# Shaping a Minibinder for Sigma-54

The surface covered by the binder consists of the start of a helix, the loop leading into it, and a neighbouring patch where acidic and hydrophobic side chains sit together. It belongs to RNA polymerase subunit sigma-54 from Noviherbaspirillum, and the sequence here may be a single domain of that protein.

Target sequence: MVNSLNIKFHNIPASEAVEAEIRKRAEKLSQISDRINRCDVTVETSGKHKHQGHEYEVRIDLTIPGAEIVLNRTHPNEDVYIAVRDAFDAAARKLKEHIHVQRGDVKAHEAHEAHEAPAE

Starting binder, a helical design of 85 residues: DRLHRLVKKLFKRAKKFNFSEEMKKLLDKAEKRLDKAKDLNDEELEKKLEKIEKRADKIDEEDEEEERESIYIQFTFLIEMYINQ

Computed backbone of the complex, before any changes:
């Protein structure tokens, strides 16, 4: 389970519907890893609140032991559900990638023997 | 008026589905907001809800549970944003 889930609404009023969806999605992340210490989610409008339709962006910052996974990608969408879904899908992919590397199951996946020689 | 009827129609449609308890609570709260906002008249909201109704019509035949939740989360969100702060 996520030890701490923080939800912020920036430039839009808080929404119980969006918070509930975020909580559901965060719980699904905890099924991937039970070591998520903190999940910070920011929901914001991507345009001016008076002159635009409602496009929404979601940012997620995951704090796990030894790492911080930051999703600073903006994915504006008129449908707030899709904005939340897309952000959490990206977070899940990053979390799985991090867990995979951390367990060492595919240590050679990074061309470990190649030793990243191009890194000169 | 028209907006009010559209919103009521969407709430009636939503009650036909077996949503999670959390979603049911969200819908119930949104319906209570609508009841308090007796003379709601917002052309932008009406247009957005018409799009939602069309999406809901397509889903009712052979539903994807996730798509249905998407529609009604968005519906509830719009009610929260446009009806009463």
């Amino acid at each position: 389970m996520v030890n701490s889930l923080n939800i912020k609404f920036h430039n839009i009023p808080a929404s119980e519907a969006v918070e509930a969806e975020i909580r559901k999605r965060a719980e699904k992340l905890s099924q991937i890893s039970d070591r998520i210490n903190r999940c910070d989610v920011t929901v914001e409008t991507s345009g001016k609140h008076k002159h635009q339709g409602h496009e929404y962006e979601v940012r997620i910052d995951l704090t796990i032991p030894g790492a911080e996974i930051v999703l600073n990608r903006t994915h504006p969408n008129e449908d707030v559900y899709i904005a939340v879904r897309d952000a959490f899908d990206a977070a899940a992919r990053k979390l799985k990638e991090h867990i995979h590397v951390q367990r060492g199951d595919v240590k050679a996946h990074e061309a470990h023997e190649a030793h990243e020689a191009p890194a000169e | 008026d028209r907006l009010h009827r559209l919103v009521k129609k969407l709430f009636k449609r939503a009650k036909k589905f077996n949503f999670s308890e959390e979603m049911k609570k969200l819908l119930d709260k949104a319906e209570k907001r609508l009841d308090k906002a007796k003379d709601l008249n917002d052309e932008e909201l009406e247009k957005k809800l018409e799009k939602i109704e069309k999406r809901a019509d397509k889903i009712d035949e052979e539903d994807e549970e996730e798509e249905r939740e998407s529609i009604y989360i968005q519906f509830t969100f719009l009610i929260e944003m446009y009806i009463n702060q």

All structures and outcomes here are computed predictions, and none has been tested at the bench. Each step mutates the current lead, the best binder so far, and mutations carry forward only when they improve on it.

## Step 1

Problem: In binder helix 4, E80 hydrogen-bonds to target S15 and the backbone of E16 and A17, but lies near E16's negative charge. The binder's terminal Q85 has no steady contact. Does E80Q with Q85L improve binding?

Solution: No, predicted binding is worse, and the binder cannot be placed reliably. Removing the charge may cost more than it saves in repulsion, although the second mutation clouds that reading.

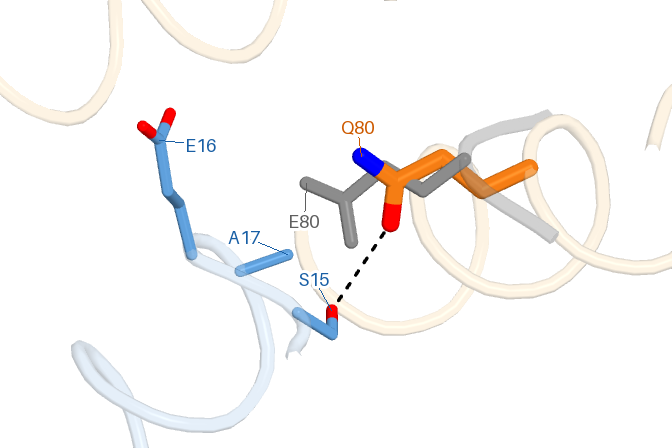
E80Q, with the old side chain in gray, the new one in orange, and target S15, E16 and A17 in blue. In every panel, a dashed line is a polar contact in that particular model; the text goes by what most predictions agree on, which may be fewer bonds.

## Step 2

Problem: E44R changes a helix 3 residue that grazes target Q52, G53 and H54, while E80K reverses the charge beside target S15 and E16. Is this variant at least as good as the current lead?

Solution: No, it is predicted to fall short, with no dependable docking. Lysine might seem a good partner for target E16, but it cannot accept hydrogen bonds as glutamate does.

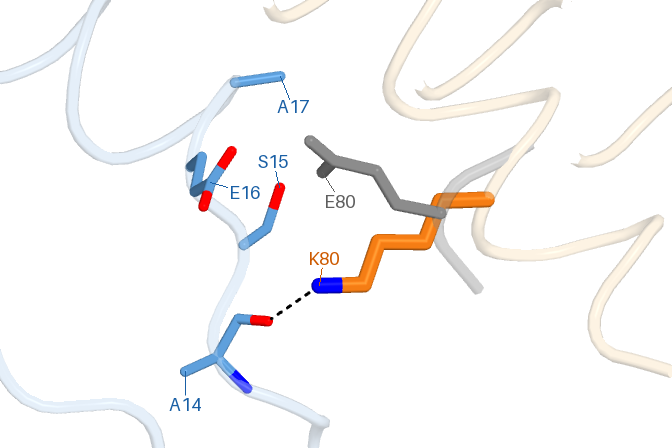
E80K beside target A14, S15, E16 and A17.

## Step 3

Problem: Binder L26, in helix 2, rests against target E16 and A17, and E69, in helix 4, forms a salt bridge with target K24. Would L26K with E69N be an improvement?

Solution: No, the prediction is a setback, and the binding arrangement becomes uncertain. Giving up either the hydrophobic side chain or the charge pair could be responsible.

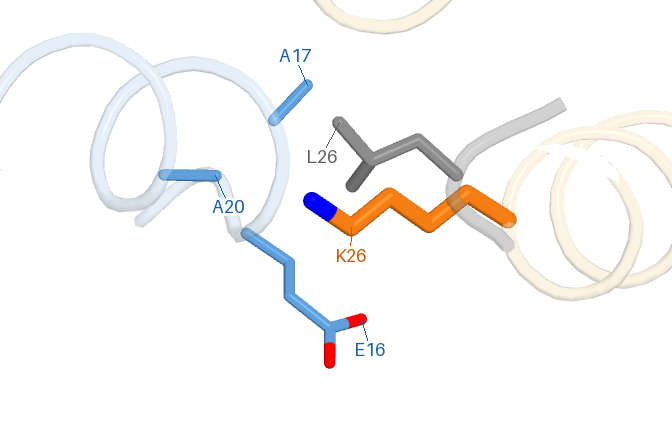
L26K near target E16, A17 and A20.

## Step 4

Problem: E80V alone puts a small hydrophobic side chain where glutamate bonds to target S15, E16 and A17. Is this variant worse than the current lead?

Solution: Yes, it is predicted to be worse, and no convincing complex emerges. This time the loss belongs to position 80. Glutamate probably caps the start of the target helix, accepting hydrogen bonds from exposed backbone NH groups that valine cannot satisfy.

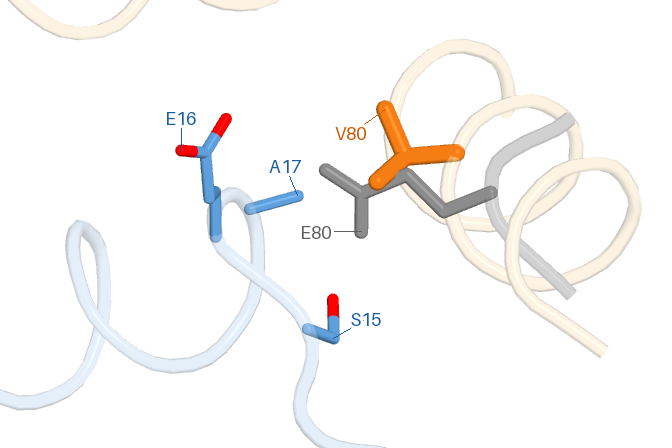
E80V laid onto the earlier design's pose, with target S15, E16 and A17.

## Step 5

Problem: E80Q again neutralizes the partner of target S15, while Q85E adds an acid at the binder's unengaged tail. Should we expect affinity to rise or fall?

Solution: Affinity is predicted to fall, and the binder's position is unresolved. Net charge is unchanged, which suggests that the location of the acid matters.

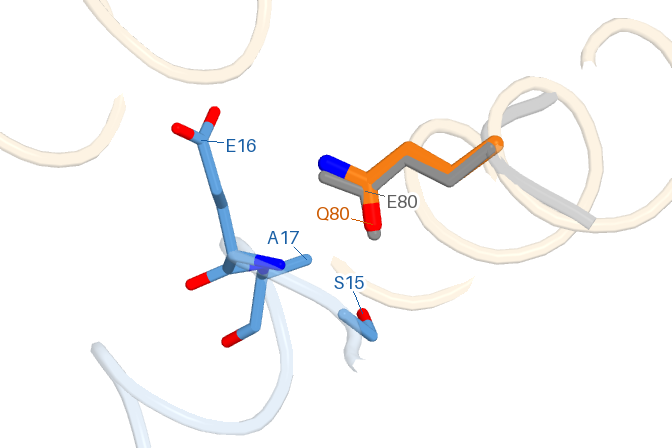
E80Q overlaid on the earlier design's pose, beside target S15, E16 and A17.

## Step 6

Problem: Binder F77, in helix 4, nestles among target S15, V18, Y56 and V80. What is the verdict on adding a hydroxyl with F77Y?

Solution: About neutral in the prediction, so the starting design remains the current lead. Y77 hydrogen-bonds to target Y56, and the binder shifts. Its gains include a salt bridge from E66 to target K28, but its Q74 lets go of target E78, D79 and V80. These changes plausibly cancel.

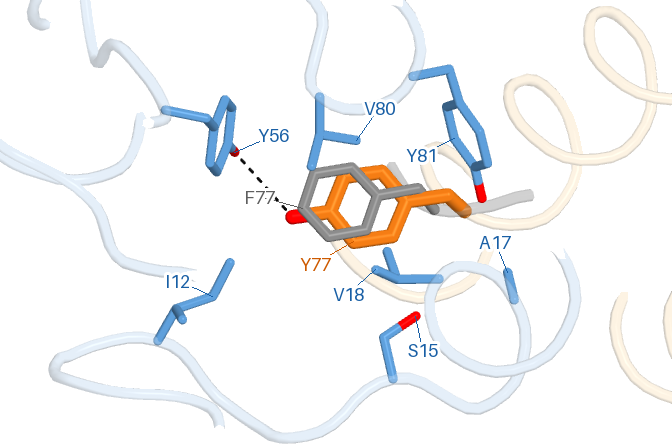
F77Y among target I12, S15, V18, Y56 and V80.

## Step 7

Problem: Binder Q74, in helix 4, lies against target D79 and hydrogen-bonds to the backbone of E78 and V80. Does Q74N, one carbon shorter, improve binding?

Solution: Yes, predicted binding rises greatly, and Q74N joins the current lead. N74 keeps the bond to target V80 and trades the E78 bond for one to D79. Binder E66 also engages target Y81 and R85. The shorter amide may let helix 4 seat more favorably.

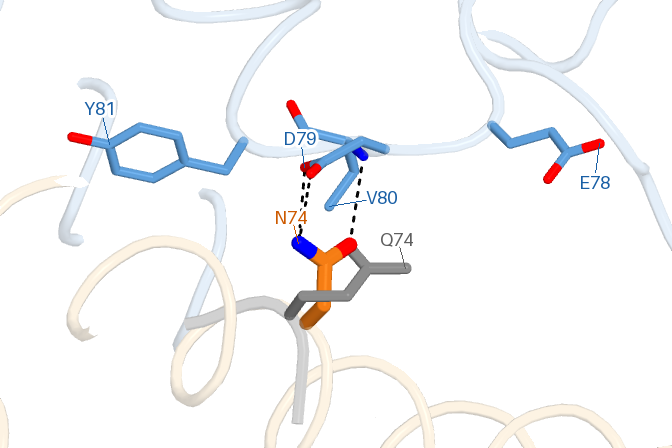
Q74N against target E78, D79, V80 and Y81.

## Step 8

Problem: E69Y replaces the salt-bridge partner of target K24, and E80N puts a short amide at the contact with target S15, E16 and A17. Does the pair at least match the current lead?

Solution: No, it is predicted to fall far short, without a trustworthy placement. Asparagine probably lacks the reach and charge for the cap, though the tyrosine may also contribute.

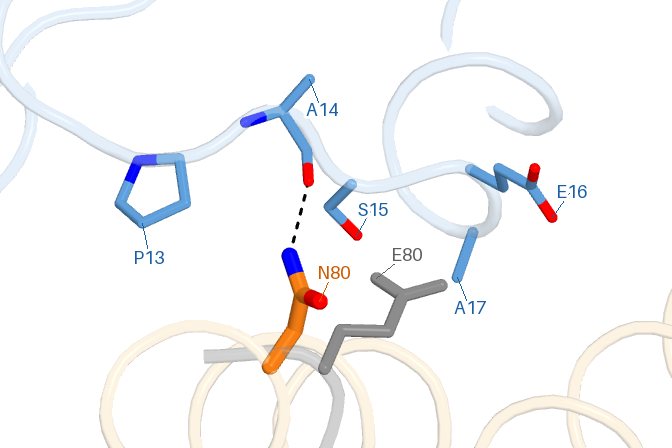
E80N alongside target residues P13 through A17.

## Step 9

Problem: Binder L26 touches target E16 and A17, and R55, in helix 3, forms a salt bridge with target D79. Would you expect L26M with R55A to be an improvement?

Solution: No, it is a large predicted setback, with no well-defined complex. Alanine cannot keep the salt bridge, and methionine may fit less snugly than leucine, but their effects cannot be separated.

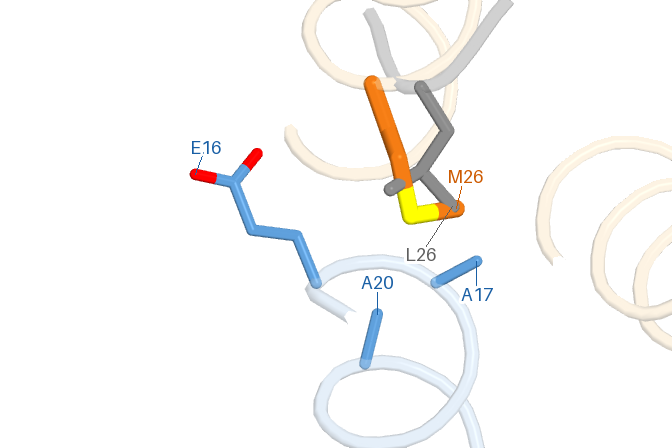
L26M facing target E16, A17 and A20.

## Step 10

Problem: E44H alters a glancing contact with target Q52 and H54, and E80H alters the bonding partner of target S15, E16 and A17. Is this variant the weaker binder?

Solution: Yes, it is predicted to be far weaker, and its docking is uncertain. Histidine can form hydrogen bonds, but its largely neutral ring is probably a poor substitute for the carboxylate at position 80.

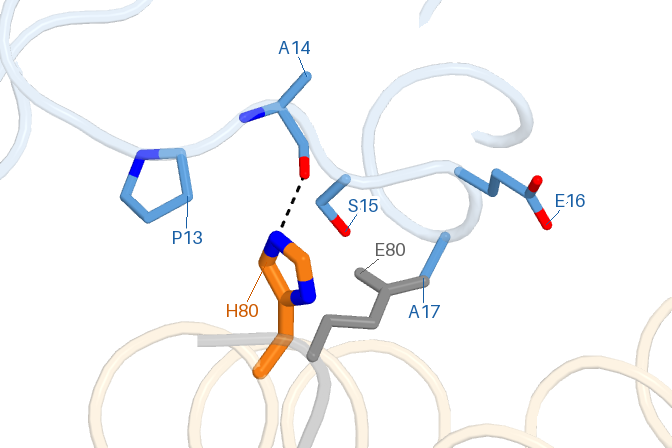
E80H next to target residues P13 through A17.

## Step 11

Problem: In binder helix 4, I73 leans on target Y81, and M81 on target P13. Is I73V with M81Q likely to gain or lose affinity?

Solution: It is predicted to gain, and both mutations enter the current lead. V73 still meets target Y81, while Q81 stays against target P13 and adds a hydrogen bond to its backbone. Binder F77, K29 and N84 add packing with target I12, E16 and P13, respectively. The new bond may help, but so may the smaller valine.

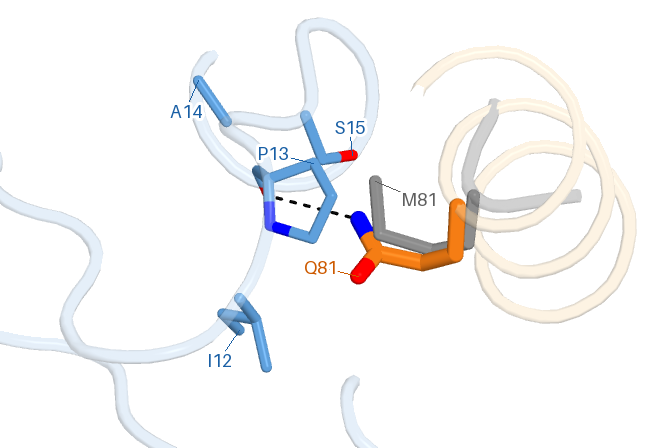
M81Q beside target I12, P13, A14 and S15.

## Step 12

Problem: Binder E44 skims the target loop from Q52 to H54, and E80 still bonds to target S15, E16 and A17. What is the verdict on E44H with E80M?

Solution: Strongly detrimental in the prediction, leaving no credible binding mode. Methionine has roughly glutamate's reach, so length alone seems insufficient, although position 44 changes too.

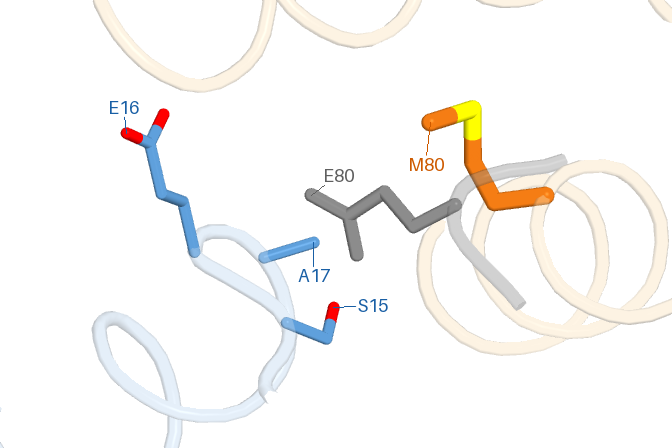
E80M near target S15, E16 and A17.

## Step 13

Problem: L26R puts a positive charge where leucine rests on target E16 and A17. Does it make the binder bind better?

Solution: No, predicted binding is far worse. R26 only brushes target A17 and A20 and makes no salt bridge with E16, while binder E22 loses its contact with target A20. This alanine-lined surface appears to prefer compact hydrophobic packing.

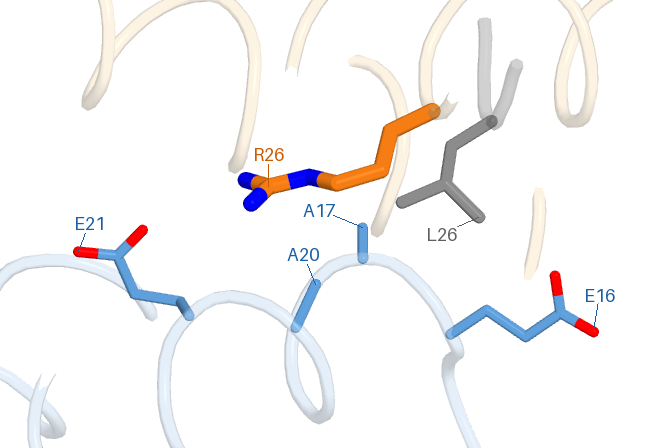
L26R opposite target E16, A17, A20 and E21.

## Step 14

Problem: Binder E69 pairs with target K24 but also sits near the acidic E21, and binder E80 holds the start of that target helix. Does E69K with E80S clear the bar set by the current lead?

Solution: No, it is predicted to miss widely, with no reliable orientation. Serine is probably too short for the cap, and lysine could be repelled by target K24.

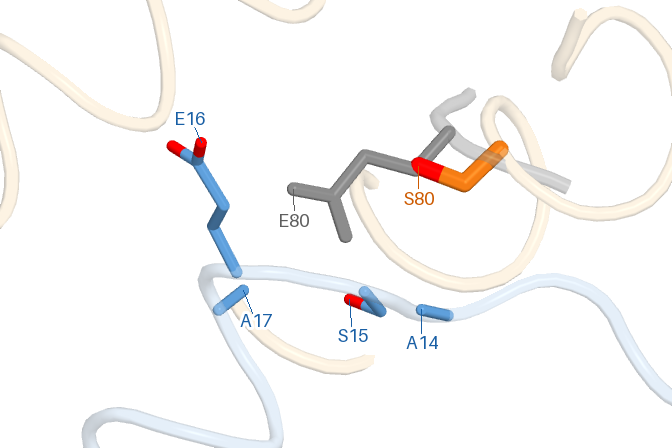
E80S with target A14, S15, E16 and A17.

## Step 15

Problem: Binder E66, in helix 4, lies against target Y81 and forms a salt bridge with R85. N84, in the binder's tail, touches target P13. Would E66M with N84F improve on the current lead?

Solution: No, the prediction is a large decline. M66 makes only slight contact with target Y81 and R85, and F84 finds no lasting partner. The lost salt bridge is a plausible cause, though neither mutation is tested alone.

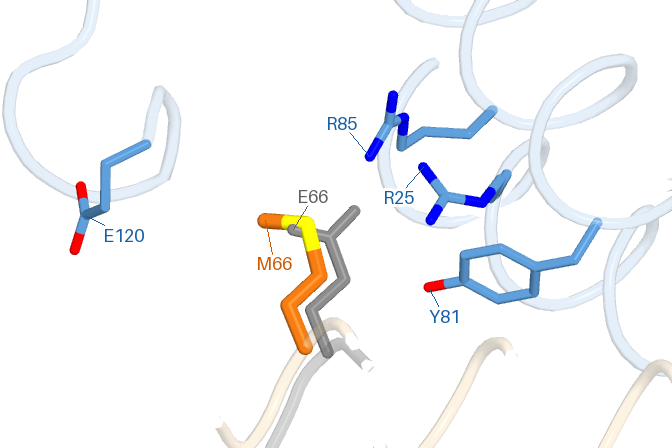
E66M with target R25, Y81, R85 and E120.

## Step 16

Problem: Binder F77 now contacts target I12, S15, V18, Y56 and V80. Is F77L, still hydrophobic but smaller, worse at binding?

Solution: Yes, it is predicted to be far worse. L77 retains target V18, Y56 and V80 but loses I12 and S15, and binder Q81 loses its bond to target P13. Since tyrosine was tolerated earlier, this pocket seems to need the bulk of an aromatic ring.

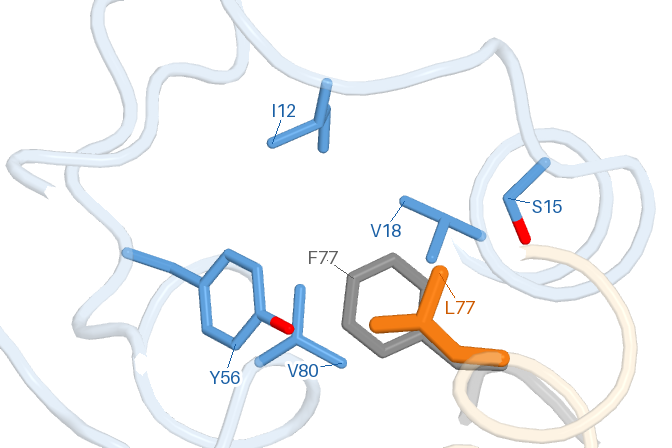
F77L among target I12, S15, V18, Y56 and V80.

## Step 17

Problem: Binder K48, in helix 3, scarcely reaches target H54 and Y56, while binder N84 touches target P13. Should K48R with N84P gain or lose affinity?

Solution: A gain is predicted, and both mutations pass into the current lead. R48 hydrogen-bonds to target Y56, perhaps through arginine's longer reach, whereas P84 has no steady contact. Binder E69 gains packing with target Y81, and binder K29 loses packing with target E16. This comparison alone cannot divide the credit.

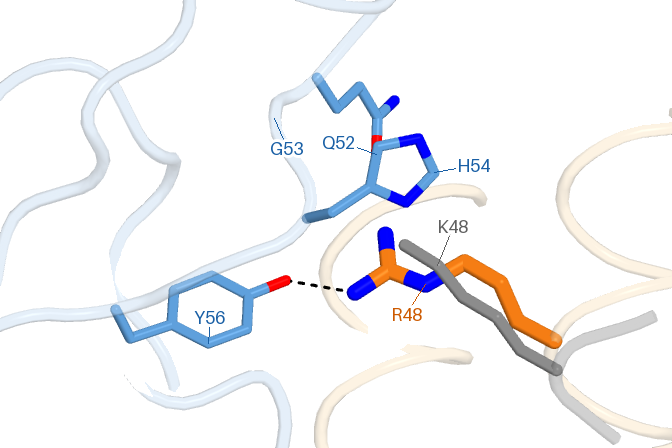
K48R near target Q52, G53, H54 and Y56.

## Step 18

Problem: R48K returns the hydrogen-bond partner of target Y56 to lysine, leaving binder P84 in place. What is the verdict?

Solution: Detrimental in the prediction, so R48 stays. K48 merely grazes target G53, H54 and Y56, and a new salt bridge from binder E22 to target R23 does not compensate. This isolates arginine's benefit, which probably comes from its hydrogen bond, since both residues are positive.

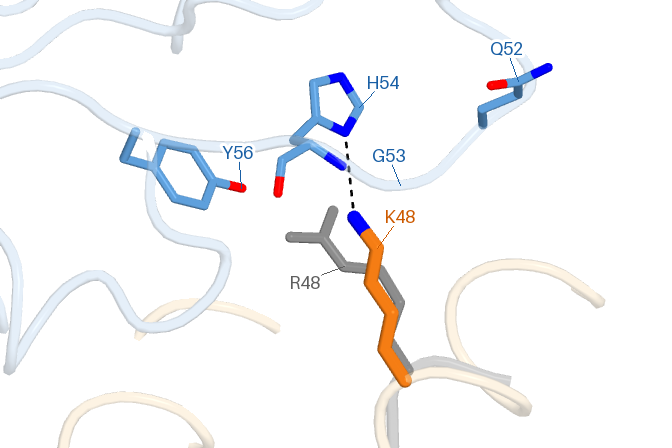
R48K beside target Q52, G53, H54 and Y56.

## What this target wants

The best design comes from step 17. It carries K48R, I73V, Q74N, M81Q and N84P, and is predicted to bind far better than the start, with a confidently modelled interface.

Final sequence: DRLHRLVKKLFKRAKKFNFSEEMKKLLDKAEKRLDKAKDLNDEELEKRLEKIEKRADKIDEEDEEEERESIYVNFTFLIEQYIPQ

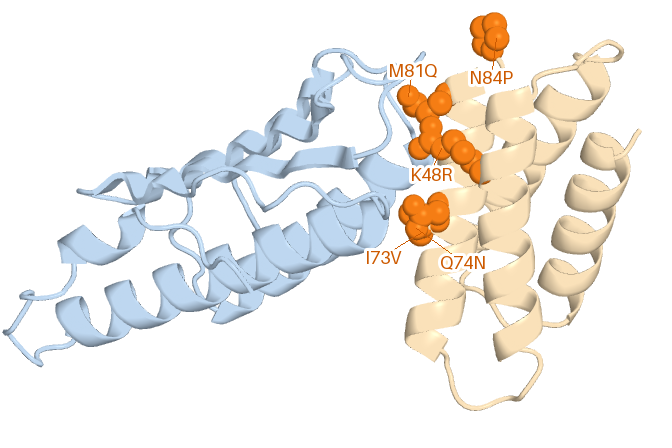
The final complex, with the target in pale blue, the binder in pale orange, and side chains that differ from the start as orange spheres.

The predictions favor an interface built on binder helix 4: glutamate at 80 to cap the target helix after S15, an aromatic ring at 77 against target V18, Y56 and V80, and asparagine at 74 to bond with target D79 and V80. Binder V73 and Q81 are favored as a pair, while P84 has no demonstrated benefit of its own.

Around this core, they favor arginine at 48 for target Y56 and leucine at 26 against target A17. The salt bridges from binder R55 to target D79 and from binder E66 to target R85 look worth keeping, though that evidence comes from paired mutations.

The changes to avoid are a positive charge at 26, a smaller side chain at 77 and, most consistently, replacing E80. Every variant lacking that glutamate is predicted to bind worse, even though it sits beside a like charge on the target.